Shaping a minibinder against a streptococcal core-binding domain protein

A leucine on one of the target's helices offered a hydrophobic side chain to three polar residues of the starting binder at once. The target was a core-binding (CB) domain-containing protein from Streptococcus, and the binder was a 67-residue minibinder that met it with two helices. Every structure and outcome described here was computed, and none was measured.

Target sequence: MYYRTRKNKKGETHFEVVEKYKDPLTGKWKNATVTYSKNTSRSRKEAERKLLEKIKDLGNGIELQYNPRNIKTFGQLKQDWLETWSVSVKPQTAKREAFVIKRLGEIIGDDFLLESITPLLMKKCLASYAEKYDASQSTLIHIKSTCNKIFNHGIMYNIIPYSPMSVIKIEASLKKNAKQNF

Starting binder: SYEDMTDEELNARIVELGYELFRLKLRARALARAPPSGEVRREAAAVARRIREVEREIEMLADALNQ

The predicted pose of the binder on its target:
Amino acid sequence: MYYRTRKNKKGETHFEVVEKYKDPLTGKWKNATVTYSKNTSRSRKEAERKLLEKIKDLGNGIELQYNPRNIKTFGQLKQDWLETWSVSVKPQTAKREAFVIKRLGEIIGDDFLLESITPLLMKKCLASYAEKYDASQSTLIHIKSTCNKIFNHGIMYNIIPYSPMSVIKIEASLKKNAKQNF
Amino acid sequence: SYEDMTDEELNARIVELGYELFRLKLRARALARAPPSGEVRREAAAVARRIREVEREIEMLADALNQ
Repeated sequence: MYYRTRKNKKGETHFEVVEKYKDPLTGKWKNATVTYSKNTSRSRKEAERKLLEKIKDLGNGIELQYNPRNIKTFGQLKQDWLETWSVSVKPQTAKREAFVIKRLGEIIGDDFLLESITPLLMKKCLASYAEKYDASQSTLIHIKSTCNKIFNHGIMYNIIPYSPMSVIKIEASLKKNAKQNF
Repeated sequence: SYEDMTDEELNARIVELGYELFRLKLRARALARAPPSGEVRREAAAVARRIREVEREIEMLADALNQ
């Protein structure tokens, strides 16, 4: 935290207190500034308090818009998606997907925290499923598609920042990776 | 080089960039709602450039993770 003296367009002296913060949007360090007009300890302390509050708001302001539905687990996200998706499809389609949706809850864990779901975790989950059920590549592609529908719903409603499934490719070597992990 | 990174290192970098991408997209939406100005346009352009860079880097990391 440092202080500097500036002059406005009228030549009037004002004082600034400055502190660095990491911009959550860019990851770059930026300066936040608060001005005060009197060179007194009281005015400086008040400017410092305002500066720290401003930095907190700059770091938190975007995160406060995050997750307005207060959904934290995979099971909660899955259920929120189902409620929207099931009204948009034929009952027979919903019935066919119910099997995949149930298995996703078993593979990932409905209580699993969304913030802990990573691309590597999803890769390991799919490899384990392929091994356990001797699943075909077409089955794994379908499971990936359903996962992406659920995670993309989360992105649309600002519940999660990205789809951990979107970067995973389904390939024949998935069963080999599962065996290596044991 | 991405080829020298472990799956855990690739995963950690993808997660980090995913959170940056989310913050950038939120900022882009906020800038789109702001009153037009030269400063808003410059920041919006910088945010858009960074989004493309992050998306490209995630794609490269994902290709390495999928090997």

That leucine was L120, and against it lay D7, E8 and N11 of the binder's first helix. Farther along, the same helix reached target T118, P161 and I62, while the second helix met target K123 and the loop from V167 to K169. Each variant was built on the best design so far, called the template, and compared with it.

The first variant carried A62K in the second helix and was predicted to bind far more weakly. Binder A62 had rested against target V167, whereas the lysine variant could not be placed reliably on the target. A long, charged side chain probably fitted poorly where a methyl group had met a hydrophobic surface.

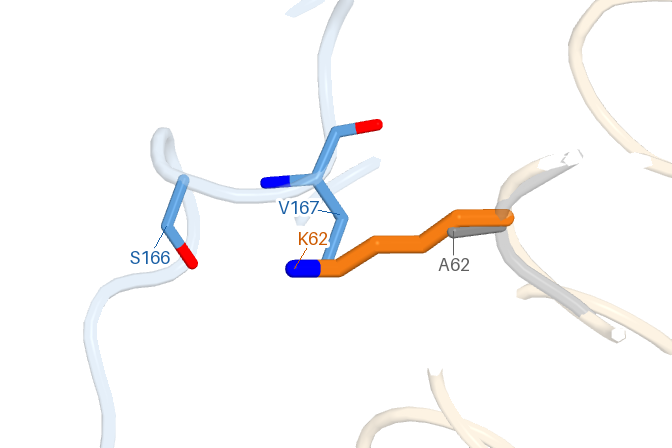
Binder substitution A62K is overlaid on the template's pose near target S166 and V167, with the old side chain gray, the new one orange and target residues blue. In every panel, a dashed line is a polar contact in that particular model; some don't hold up in repeat predictions, and the text doesn't count them.

With L26F in the first helix and L65Q in the second, the modelled interaction got much weaker. Binder L26 had touched target I62, and the backbone of binder L65 had formed a hydrogen bond with target K123. No dependable arrangement emerged afterward. Extra bulk at 26 or added polarity at 65 could have been responsible, and this pair alone could not distinguish them.

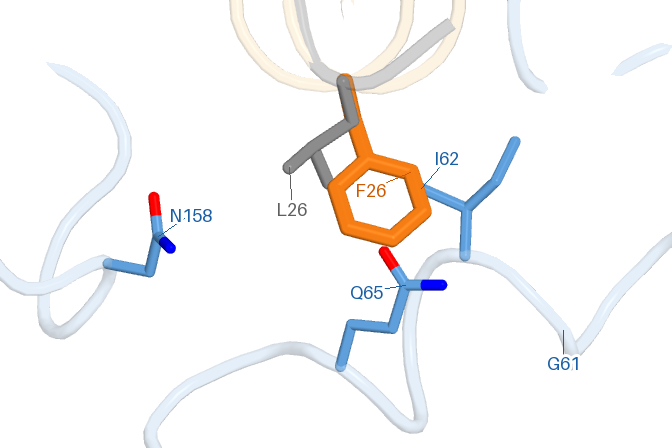
Binder L26F is overlaid on the template's pose beside target G61, I62 and N158.

The combination of E8W and F22V, both in the first helix, was expected to reduce affinity greatly. Binder E8 had lain against target L120 and binder F22 against target P161, but the variant found no convincing position. Aromatic rings stack well on proline, so valine may have removed a useful surface, although the bulky tryptophan could also have interfered.

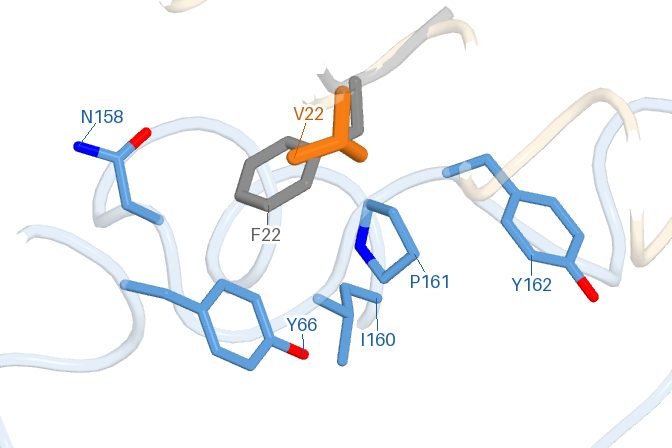
Binder F22V is shown on the template's pose near target N158, P161 and Y162.

The single substitution N11D, in the first helix, was predicted to make the binder bind more tightly. Asparagine had contacted target L120 and hydrogen-bonded to its backbone. Aspartate kept both interactions and added packing and a hydrogen bond with target T118. The binder also shifted, bringing its I14 against target V167. A carboxylate is a good acceptor for a threonine hydroxyl and for backbone amides near the start of a helix, which plausibly explained the gain. This variant became the template.

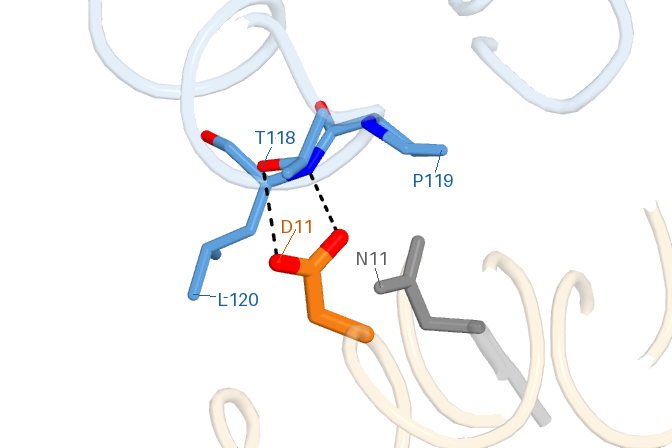
Binder N11D is shown with target T118, P119 and L120.

Next came D11M with V15Y, giving what was expected to be a much weaker binder. Binder D11 and V15 had both contacted target T118 from successive turns of the first helix, and the new complex could not be modelled with confidence. Methionine could not reproduce the aspartate's hydrogen bonds, and tyrosine may have crowded the threonine, so either might have done the damage.

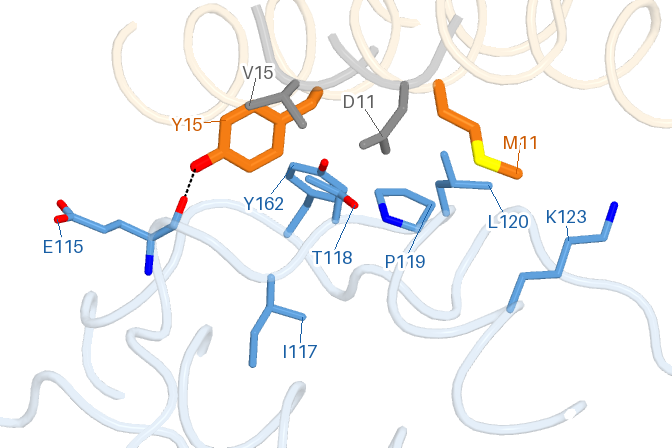
Binder D11M and V15Y appear among target T118, P119, L120 and Y162.

At the end of the second helix, L65Y and N66K together made the modelled interaction weaker. The binder moved, and its Y65 leaned on target L120 and K123 without the earlier backbone hydrogen bond to K123. Binder N66 had bonded to the backbone of target V167 and touched target K169, while K66 made no lasting contact. The lost hydrogen bonds may have outweighed the new packing, and lysine was probably an awkward neighbor for the target's own lysines.

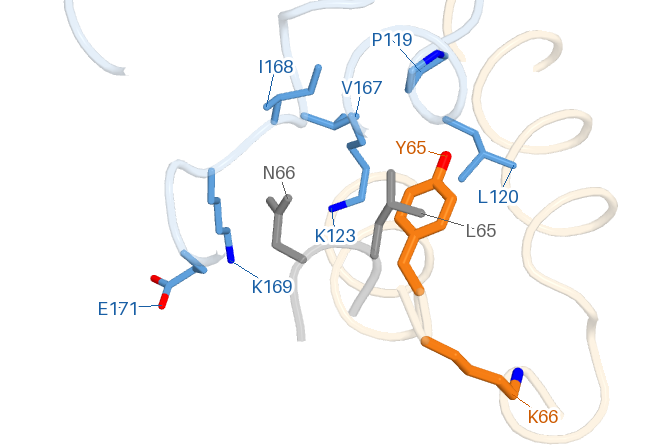
Binder L65Y and N66K are shown with target L120, K123, V167 and K169.

On its own, L65D was expected to reduce affinity sharply. The leucine's backbone had bonded to target K123, and with aspartate there was no trustworthy model of the complex. An acid might have seemed a natural partner for that lysine, but target P119 and L120 also lay nearby, and a charge was probably costly in such nonpolar company.

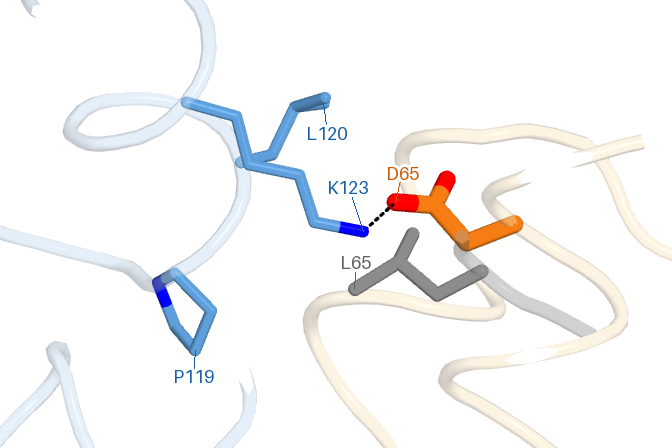
Binder L65D appears beside target P119, L120 and K123.

The variant with L65Q alone was predicted to bind far more weakly as well. Again the backbone bond to target K123 gave way to an uncertain placement. Because glutamine is neutral, charge could not account for both results, and the likelier lesson was that binder position 65 needed hydrophobic character. The change also harmed this template without any help from L26F.

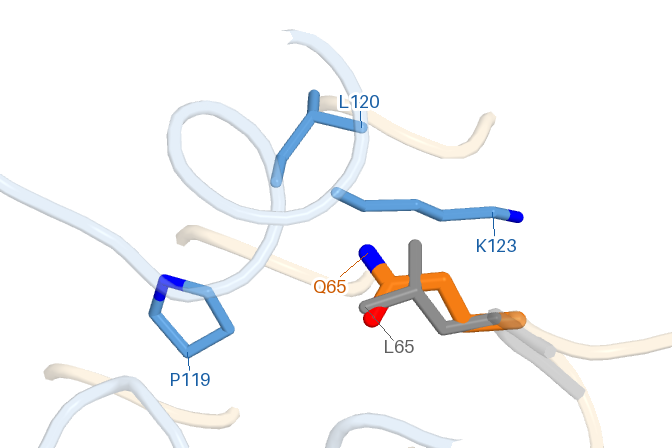
Binder L65Q is laid onto the template's pose near target P119, L120 and K123.

Pairing A64E with L65F was expected to enhance affinity. Binder position 64 had no persistent contact with the target as either alanine or glutamate. Binder F65 kept the backbone hydrogen bond to target K123 and also nestled against target P119, L120, K123 and V167. The binder settled differently, with its L26 reaching target L64. The ring seemed the likelier contributor, since it bridged a target helix and the neighboring loop, but neither substitution was tested alone. Both joined N11D in the template.

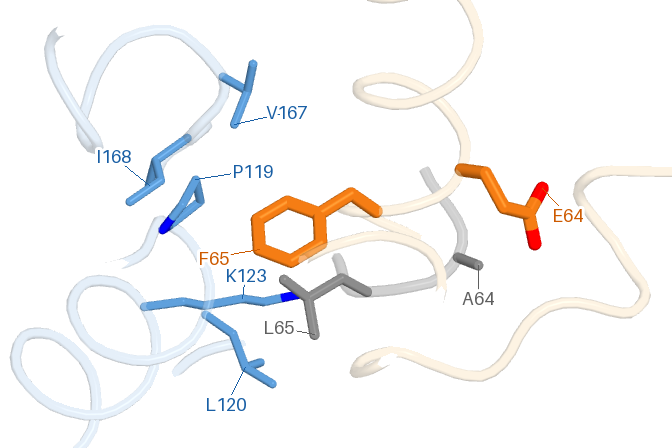
Binder L65F and A64E are shown with target P119, L120, K123 and V167.

When D7I and D11V were introduced into the first helix, the modelled interaction got far weaker. Both aspartates had touched target L120, and binder D11 had hydrogen-bonded to target T118 and the L120 backbone. The variant had no well-defined binding position. Hydrophobic residues might have looked suitable beside a leucine, but valine probably left those polar groups without a partner. The isoleucine's share in the loss remained unknown.

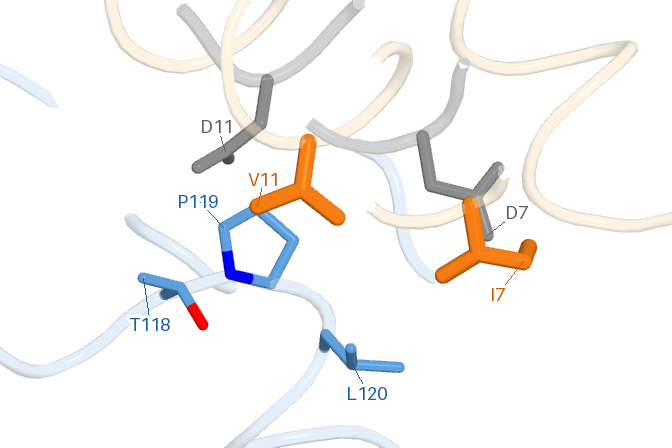
Binder D11V and D7I appear next to target T118, P119 and L120.

A variant bearing G18D and F22W, farther along the first helix, was expected to be a far weaker binder. Glycine had only grazed target Y162, and aspartate now pressed against it. Binder F22 had contacted target L64 and P161, whereas W22 kept only P161. As the binder shifted, its Y19 lost target Y162 and its L26 lost target L64. A charge against an aromatic ring, an oversized indole, or both may have disturbed this largely nonpolar patch.

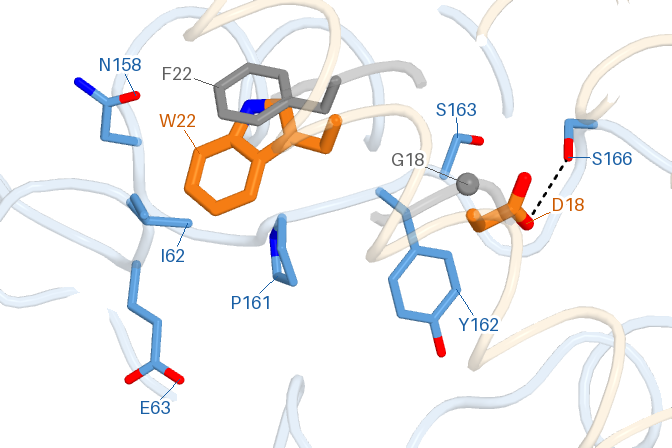
Binder F22W and G18D are shown near target I62, P161 and Y162.

The substitutions D11E and N66D were expected to reduce affinity by a large margin. Binder D11 had bonded to target T118 and L120, and binder N66 to the backbone of target V167 and K169. No reliable complex was obtained afterward. Both changes looked conservative, yet glutamate reaches one carbon farther than aspartate, and aspartate lacks the amide with which asparagine donates hydrogen bonds. Either difference could have spoiled a precise fit to the target's backbone.

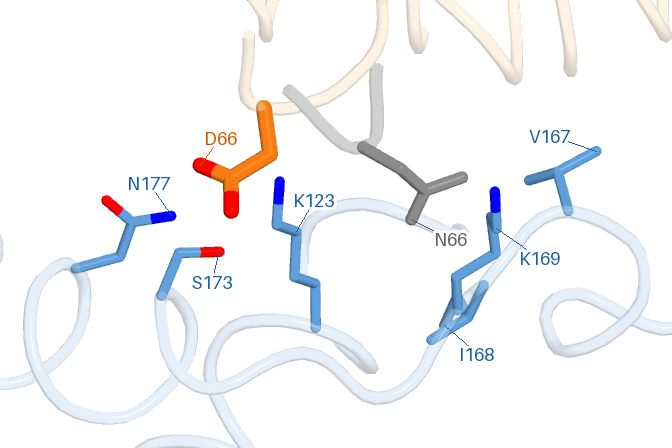
Binder N66D is overlaid on the template's pose beside target V167, I168 and K169.

With D7E and G18L in the first helix, the modelled interaction got stronger. In the template, binder D7 had only rested on target L120. E7 kept that contact and formed a salt bridge with target K123, a pairing that D7 had made in the starting design. Binder L18 packed against target Y162, which glycine had scarcely reached, although binder L26 lost its contact with target L64. Longer reach at 7, more nonpolar surface at 18 and a steadier helix without glycine could each have helped. Both substitutions were carried into the template.

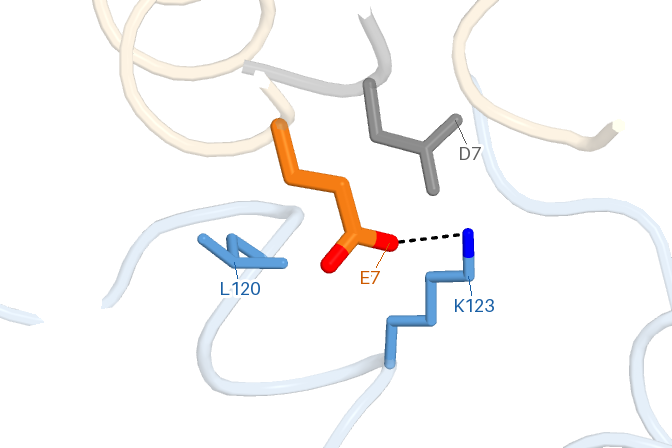
Binder D7E is shown with target L120 and K123.

The variant combining L18A and N66E was predicted to bind more weakly. Alanine still touched target Y162, though with a smaller side chain to offer. In the shifted complex, binder E66 lay against target I168 and K169 but lacked the asparagine's hydrogen bonds to the V167 and K169 backbone. Losing those bonds was a plausible cause, but its effect could not be separated from the trimming at 18.

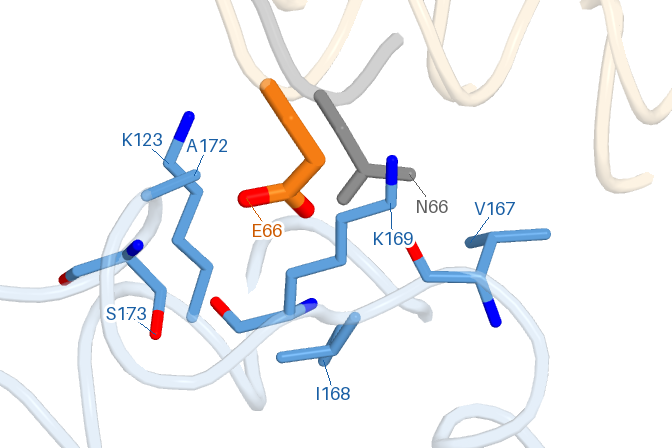
Binder N66E appears alongside target V167, I168 and K169.

Making Y19L in the first helix and E43H in the second left the predicted affinity about the same. Binder Y19 had contacted target I62, P161 and Y162, and leucine kept the latter two as the binder moved. Binder E43 had only brushed target T26, and histidine found no regular partner. Leucine apparently covered enough of the nonpolar patch, unless the two changes offset each other. The template was retained.

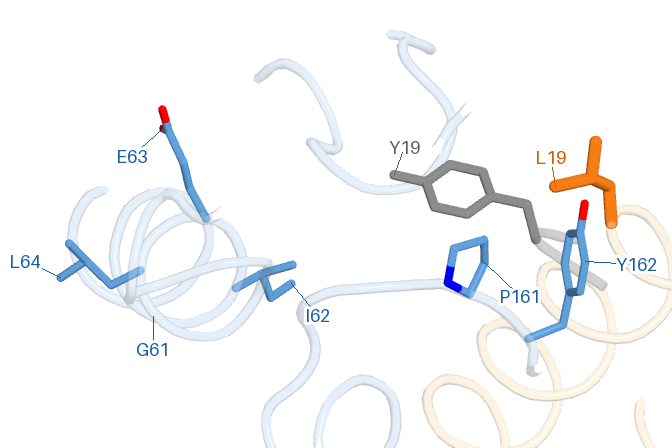
Binder Y19L is shown near target I62, P161 and Y162.

The best design overall therefore carried D7E, N11D, G18L, A64E and L65F. It was predicted to bind far more tightly than the starting binder, and its interface was modelled with confidence.

Final binder: SYEDMTEEELDARIVELLYELFRLKLRARALARAPPSGEVRREAAAVARRIREVEREIEMLADEFNQ

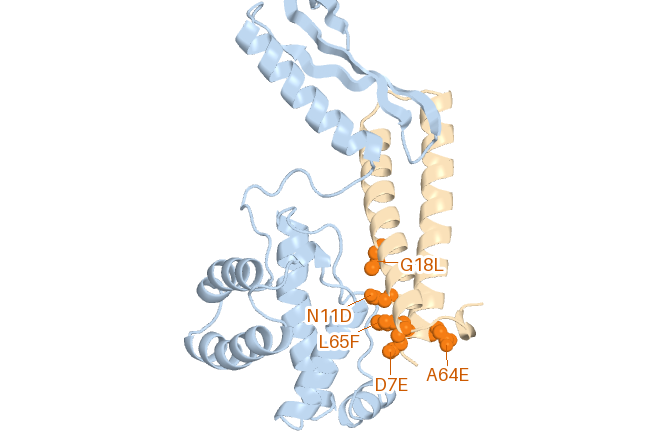
The whole final complex is shown with the target pale blue, the binder pale orange and the side chains that differ from the start as orange spheres.

The predictions favored a binder that surrounded target L120 with both polar and nonpolar contacts. Aspartate at binder position 11 had the clearest support, as the only gain made by a lone substitution, and it bonded to target T118 and the L120 backbone. Phenylalanine at binder 65 covered target P119, L120, K123 and V167, while glutamate at binder 7 paired with target K123. Along the target loop from V167 to K169, the favored binder kept a small A62, a hydrophobic I14, an acidic D63 opposite K169, and N66 for hydrogen bonds to the backbone.

Around target P161 and Y162, the predictions favored nonpolar surface from the binder: leucine at 18, tyrosine or perhaps leucine at 19, and phenylalanine at 22. Binder L24 and R27 extended the interface to target L25, with R27 also forming a salt bridge to target D23 near the like charge of target K30, though neither binder position was varied. The clearest things to avoid in the binder were lysine at 62 and aspartate or glutamine at 65. Replacing D11 or N66, or changing the size of F22, also accompanied weaker predicted binding each time, but always alongside a second substitution.